The starting design is a 69-residue minibinder against a ribosomal protein S18 acetylase RimI-like enzyme from Hyphomicrobiales. Every structure and binding effect described here is computed, not measured.

Target sequence: MSVTIRPARASEIGRLQDIERAAAIRFRDVGLDALAEGEPNDAAFIHSLMQHGEVLGAESEGALVGFVLAGRLDDALHIYEISVAPTHGGRGIGGALLDAIADRAHDRGMGALTLSTFADVPWNAPFYARRRFALVEESAWTPAFFVLRSLERAAGLPLERRIFMRKELS

Starting design: MSLKKFKAIKLKGNDSAKFLINLHNVLELYKEYKKADEEEKEEILELIKAIKSILEEYVKKNPGRMFRN

Backbone model:
């Protein structure tokens, strides 16, 4: 089954939201019910990343089955969301999306990918660590990361479980 | 970017289309803060606080977004 990574279309935003909603359900299994039950990223936010950042979709058999949302933050392309439909899990699609967004960062002259994630959720930090993302110690945080952490606090996230990670692109 | 441009920013809450712009603006204000004299620093901090409040209201209303990576 082949998968094509391409820019998502504005007409596909509803499909991205459906994928995000379906992929989030398993957060209930790790005590993060608010994330499992929360609404997906809204259409205006996704559309703004289509215009000012990168929104890539993974297409299989004429339909999107995964996507990544990213935008510039400091010297890096920051990943705001990456989701794969549960029906297509375990097929390397998440890794293919990460490879594609890394190519986009390189084309933009950016030296890294960054993201914020849960340290102890198997499909979060452990997944990224296997793909050469490394923990960003607080001593290395930029103002951007401090702002993002304050937003995570405002959202009610368990901060003790949250980390920032960075992958150098060279 | 001048402080005049930042002062013209409409500070209405929860506009998700403006999340990225507001984030960018607060980060540019931190850069301007480092260069500012004492009077300008006070003004810049007030603008940073106002924009951060808008960003915080956005995430409070939709706590699932951006954080499920």

The binder meets the target with two helices and a C-terminal tail. On its first helix, Phe19 lies against target Phe45 and Leu151, while Leu20, Leu23, Val26, Leu27 and Tyr30 cover a largely nonpolar surface that includes target Leu49, Leu73, Pro143 and Val147. On its second helix, Leu55, Glu56, Val59 and Lys60 gather around target Leu151, Ala154 and Ala155.

The binder's tail, Arg65 to Asn69, mixes nonpolar contacts with hydrogen bonds, and its Arg68 forms a salt bridge with target Glu20. In a loop before the first helix, binder Ser16 hydrogen-bonds to target Asp42. From here on, residues are the binder's unless marked as the target's.

## Variant 1: position 59

Basically, Val59 to Ala pushes predicted binding upward. Valine touches target Leu151, Ala154 and Ala155; alanine reaches only the leucine, and Glu56 gains a hydrogen bond to target Ser150. The smaller side chain may let the second helix settle more comfortably, and alanine also suits helices better than valine does. This becomes the working design.

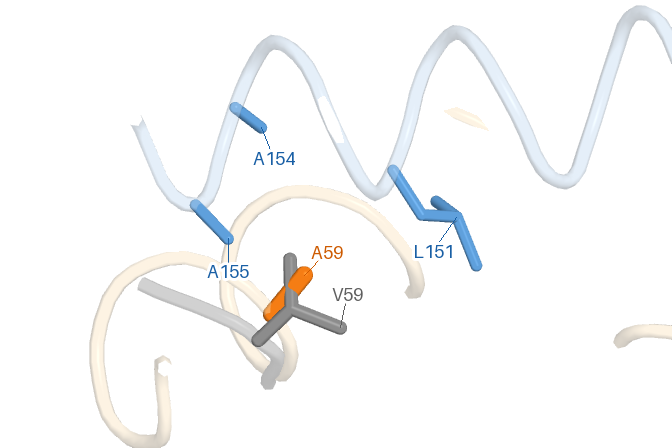
Val59 to Ala beside target Leu151, Ala154 and Ala155, with the old side chain gray, the new one orange and target residues blue. Throughout, dashed lines are the polar contacts of just the one model drawn; the text goes by what most predictions agree on, which may be fewer bonds.

## Variant 2: position 65

The Arg65 to Phe variant is predicted to bind the target about as well. In the tail, arginine hydrogen-bonds to the backbone of target Pro40 and pairs with target Asp42. Phenylalanine gives these up, stays against target Asn41 and reaches target Phe45, so aromatic contact may offset the polar losses. The working design keeps arginine.

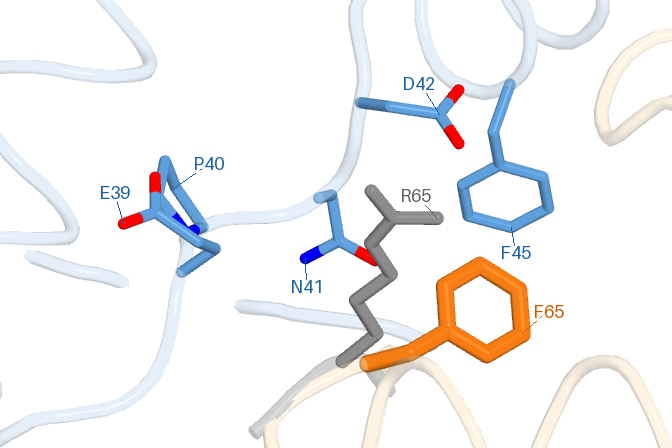
Arg65 to Phe beside target Pro40, Asn41, Asp42 and Phe45.

## Variant 3: positions 19 and 27

Phe19 to Met and Leu27 to Phe are evaluated together, and the computed call on binding is strongly unfavorable. Met19 keeps target Phe45 but loses target Leu151, while Phe27 trades target Pro143 for target Leu73. Leu20, Leu23 and Val26 also lose contacts, suggesting that the whole first helix sits less well. Neither edit is kept.

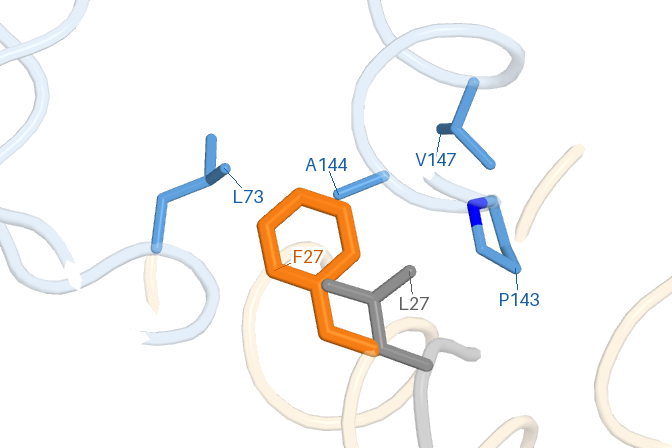
Leu27 to Phe among target Leu73, Pro143, Ala144 and Val147.

## Variant 4: positions 27 and 59

Relative to the working design, Leu27 to Ile with Ala59 to Phe reduces predicted binding. Ile27 retains target Ala144 but loses target Pro143, and Phe59 adds target Ala155. The first helix gains contacts while Met66 and Phe67 in the tail lose some. Branching at 27 or bulk at 59 could be responsible, and both edits are dropped.

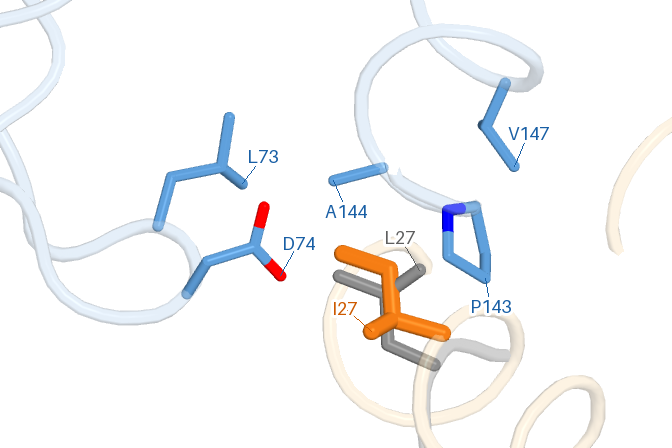
Leu27 to Ile near target Leu73, Pro143, Ala144 and Val147.

## Variant 5: positions 19 and 26

Judged against the working design, Phe19 to Met with Val26 to Leu confers diminished binding in the model. Leu26 meets target Val147 as valine does, but Met19 only grazes target Phe45 and no longer reaches target Leu151. Losing the aromatic ring is a plausible cause, though it is not tested alone. The pair is set aside.

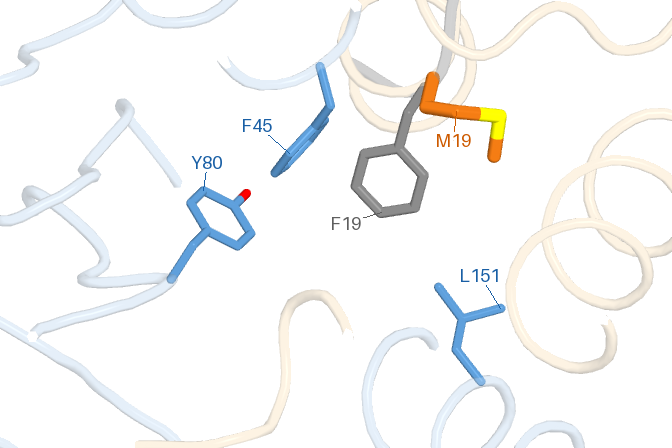
Phe19 to Met with target Phe45, Tyr80 and Leu151.

## Variant 6: positions 59 and 63

Following Ala59 to Ile and Pro63 to Ile, the modelled complex shows greatly impaired binding. Ile59 adds target Ala155, while loop residue 63 moves from skimming target Ala155 and Leu157 to skimming target Gly38 through Pro40. Glu56 and Arg65 lose hydrogen bonds. Crowding at 59, a loop freed from proline's constraint, or both may explain this. Neither edit is adopted.

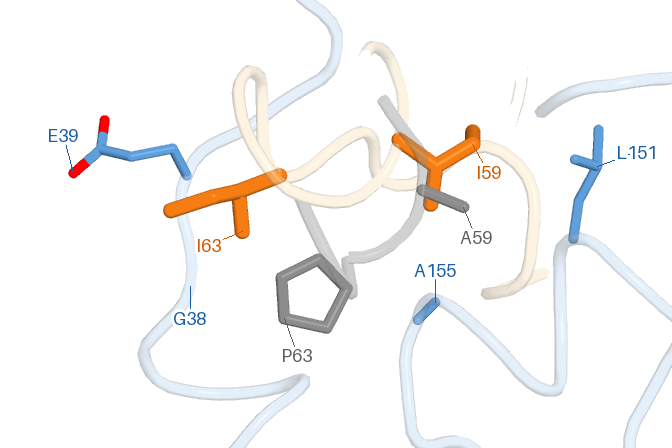
Ala59 to Ile and Pro63 to Ile with target Gly38, Glu39, Leu151 and Ala155.

## Variant 7: position 24

His24 to Asp basically moves predicted binding nowhere. Neither side chain holds a lasting target contact from this spot on the first helix, which probably explains the tolerance. Elsewhere, Tyr58 gains a hydrogen bond and Arg65 loses one. The working design keeps histidine.

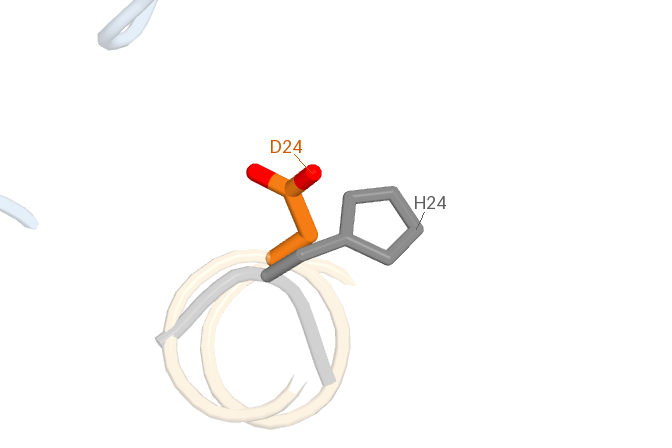
His24 to Asp, with no target residue near enough to draw.

## Variant 8: positions 19 and 55

The variant carrying Phe19 to Ile and Leu55 to Ile is predicted to bind far worse. Ile55 still touches target Leu151, but Ile19 has no stable partner, and Val26 comes away from target Val147. Isoleucine seems too short to span target Phe45 and Leu151 as the ring does, although either edit could contribute. Both are discarded.

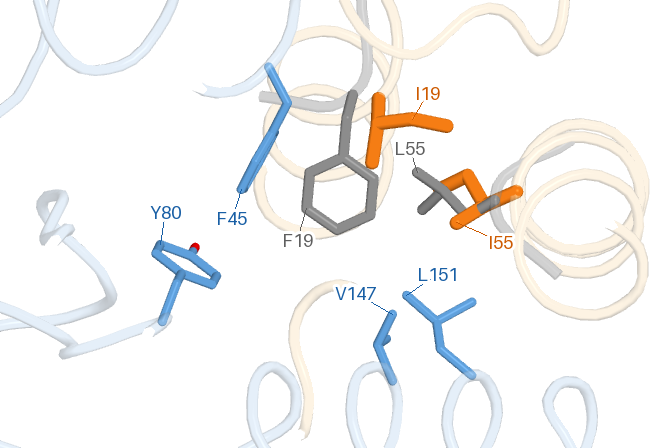
Phe19 to Ile and Leu55 to Ile with target Phe45, Tyr80, Val147 and Leu151.

## Variant 9: positions 16 and 60

For Ser16 to Gly with Lys60 to Arg, the computed call on binding is favorable. Gly16 hydrogen-bonds to target Asp42 through its backbone, and Tyr58 also bonds to that aspartate, although Asp15 brings a like charge close. Arg60, like lysine, only brushes target Ala154 and Ala155. Glycine may help the loop fit, but the credit cannot be assigned to either edit. Both enter the working design.

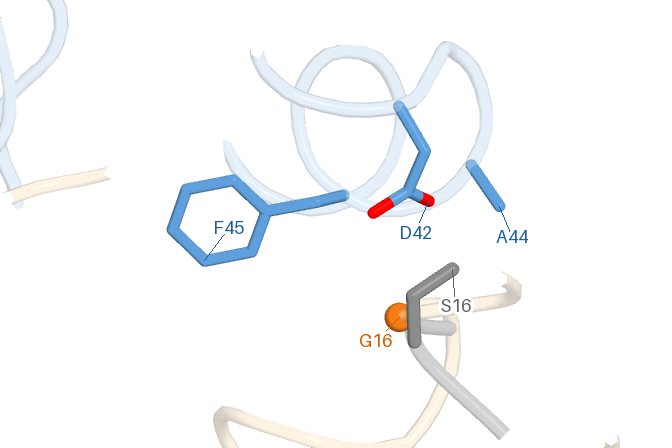
Ser16 to Gly beside target Asp42, Ala44 and Phe45.

## Variant 10: position 65

On the updated working design, Arg65 to Phe does essentially nothing to predicted binding. Arginine now rests only on target Asn41, and phenylalanine moves to target Phe45, which Leu20 gains and Met66 loses. This looks like an even exchange around the target's ring. The edit is not kept.

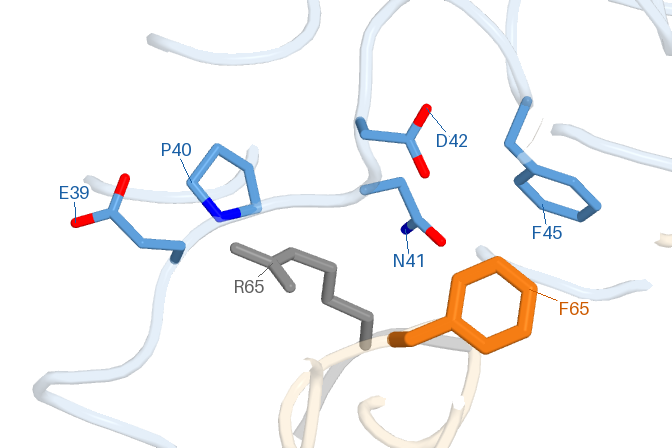
Arg65 to Phe near target Asn41, Asp42 and Phe45.

## Variant 11: positions 24 and 65

Judged against the working design, His24 to Asp with Arg65 to Phe confers no appreciable change in predicted binding. Asp24 stays off the interface, and Phe65 again replaces Met66 against target Phe45. Edits that are neutral separately are also neutral together here, and neither is carried forward.

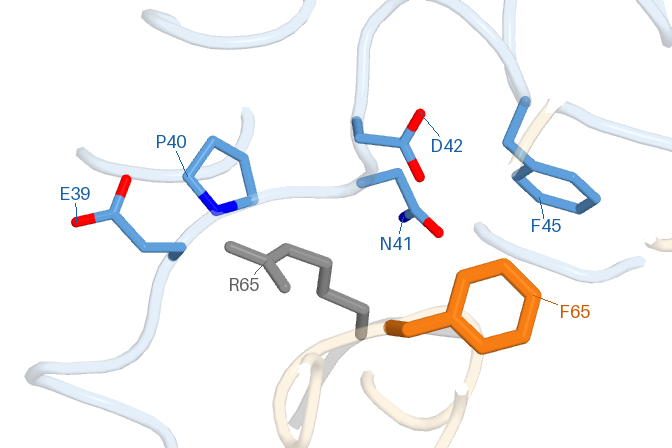
Arg65 to Phe alongside target Glu39 through Asp42 and Phe45.

## Variant 12: positions 27 and 56

Following Leu27 to Phe and Glu56 to His, the complex shows severely impaired predicted binding. His56 preserves glutamate's contacts with target Ser150, Leu151 and Ala154, whereas Phe27 leaves target Pro143 and Ala144 for target Asp74. The ring may be too large for leucine's place, though removing the charge at 56 could also matter. The working design stands.

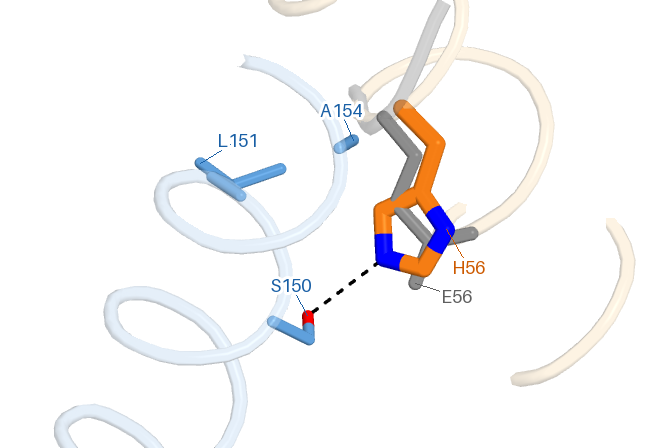
Glu56 to His with target Ser150, Leu151 and Ala154.

## Variant 13: positions 52 and 69

Basically, Lys52 to Arg with Asn69 to Gly leaves predicted binding where it is. Arg52 turns a glancing contact with target Ser150 into a hydrogen bond. Gly69 loses asparagine's bonds to the target's strands and makes a backbone bond to target Tyr128. Gain and loss may cancel, or both may matter little. Neither edit is retained.

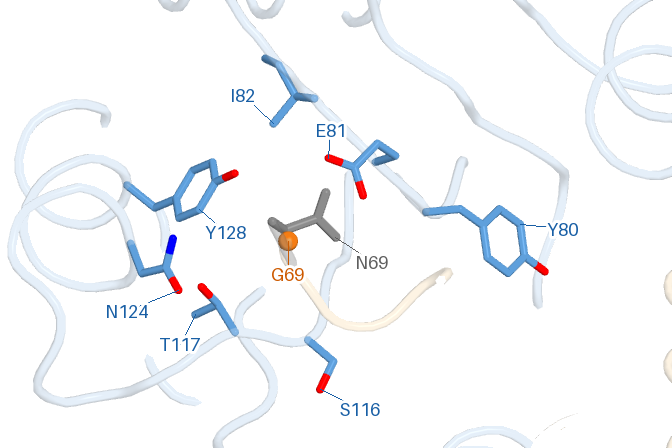
Asn69 to Gly among target Glu81, Ile82, Thr117, Asn124 and Tyr128.

## Variant 14: position 6

The Phe6 to Tyr variant is expected to bind about as well as the working design. Neither ring at this loop position engages the target steadily, so the added hydroxyl presumably finds no partner there. Contacts shift around Gly16 and Phe19 without evident effect. Phenylalanine stays.

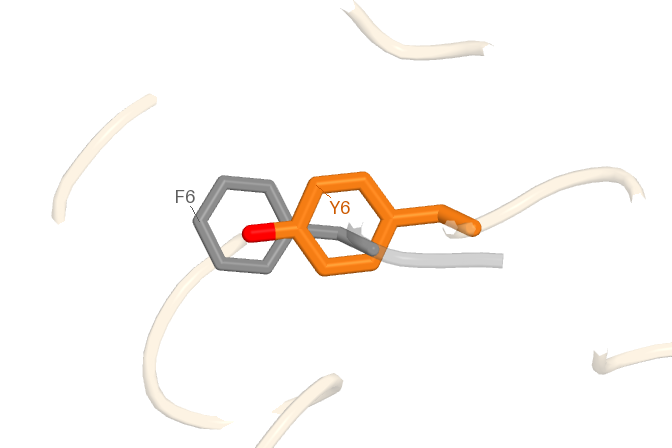
Phe6 to Tyr, with no target residue within drawing range.

## Variant 15: position 16

Gly16 to Ile is evaluated for its effect on binding, and the prediction is strongly unfavorable. The backbone hydrogen bond to target Asp42 gives way to a bulky nonpolar side chain against that charged residue. Variants 11 and 14 lose the same bond harmlessly, so crowding or burial of the charge is the likelier cause. Glycine stays.

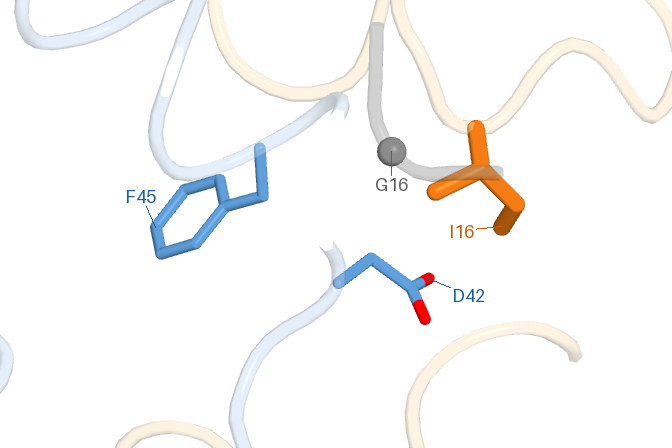
Gly16 to Ile next to target Asp42 and Phe45.

## Variant 16: position 60

What Arg60 to Pro does to predicted binding is reduce it sharply. Arginine lies at the fringe of target Ala154 and Ala155, yet proline turns up against target Phe45, and Leu27 loses target Pro143. Proline lacks the backbone NH that a helix uses, so it probably distorts the second helix and alters the docking. The edit is dropped.

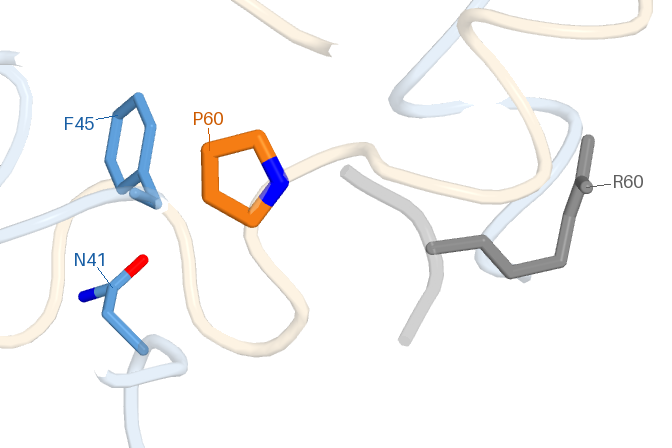
Arg60 to Pro with target Asn41 and Phe45, the old binder laid onto the new pose.

## Variant 17: position 14

Compared with the working design, Asn14 to Ala confers no real change in modelled binding. The loop asparagine only grazes target Asp42, and alanine has no persistent contact, so there appears to be little to lose. Asparagine is retained.

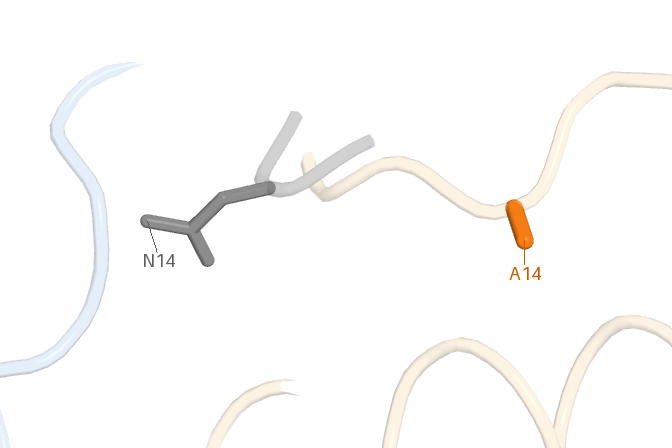
Asn14 to Ala, with the old binder laid onto the new pose and no target residue close enough to show.

## Variant 18: position 65

Following Arg65 to Thr, the complex shows essentially unchanged predicted binding. Threonine keeps the contact with target Asn41 and adds target Phe45. Charged, aromatic and small polar side chains all fare alike here, suggesting an undemanding position. The working design is unchanged.

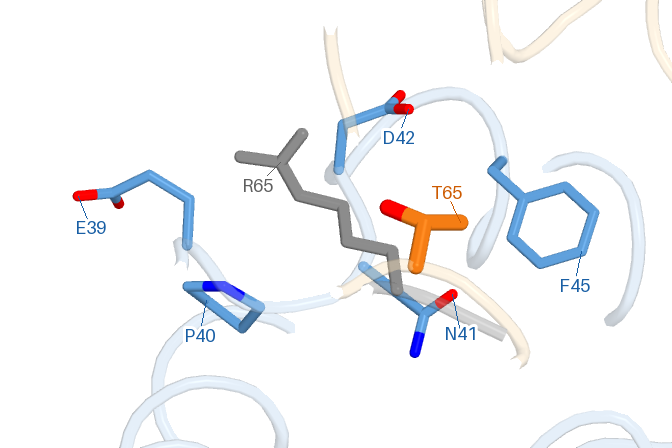
Arg65 to Thr beside target Pro40, Asn41, Asp42 and Phe45.

## Variant 19: positions 67 and 69

Phe67 to Glu with Asn69 to Gln basically pushes predicted binding neither way. Glu67 leaves the patch around target Leu151 and Leu157, hydrogen-bonds to target His78 and sits near the like-charged target Glu152. Gln69 still touches target Glu81 and Ile82 but loses asparagine's hydrogen bonds. The contacts do not explain why this costs so little. Neither edit is kept.

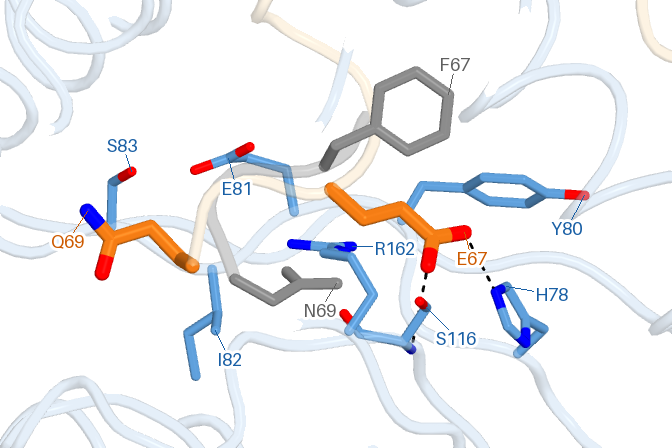
Phe67 to Glu and Asn69 to Gln with target His78, Tyr80, Glu81, Ile82 and Arg162.

## The final design

The best design overall is variant 9, which carries Ser16 to Gly, Val59 to Ala and Lys60 to Arg. It is predicted to bind far better than the start, and its interface is modelled with confidence.

Final sequence: MSLKKFKAIKLKGNDGAKFLINLHNVLELYKEYKKADEEEKEEILELIKAIKSILEEYARKNPGRMFRN

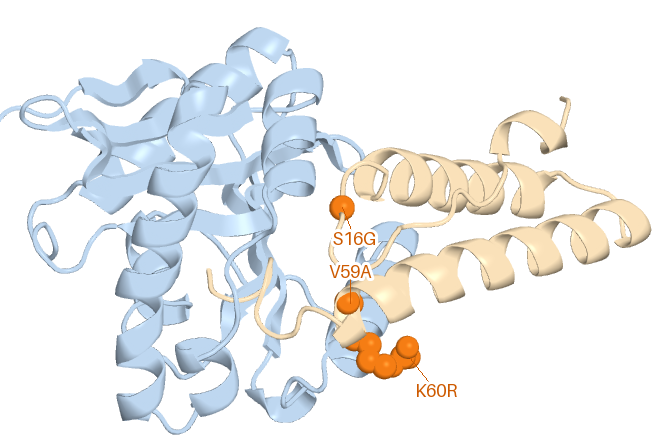
The final complex, with the target pale blue, the binder pale orange and side chains that differ from the start as orange spheres.

## What this target wants

The predictions favor a well-fitted nonpolar face on the first helix: aromatic Phe19 spanning target Phe45 and Leu151, Leu27 against target Pro143 and Ala144, and Leu20, Leu23, Val26 and Tyr30 alongside. Every variant altering 19 or 27 fares worse, though each includes a second edit. On the second helix, they favor a small alanine at 59, with Leu55 and Glu56 also meeting target Leu151. The loop facing target Asp42 appears to want a small residue at 16, glycine in the best design.

The tail makes broad contact, including the untested Met66 and Arg68, yet tolerates the changes tried at 65, 67 and 69. Edits at the peripheral positions 6, 14 and 24 bring no predicted gain. The clearest things to avoid are a bulky nonpolar residue at 16 and proline at 60, followed by larger side chains at 59 and, less certainly, loss of the ring at 19 or replacement of leucine at 27.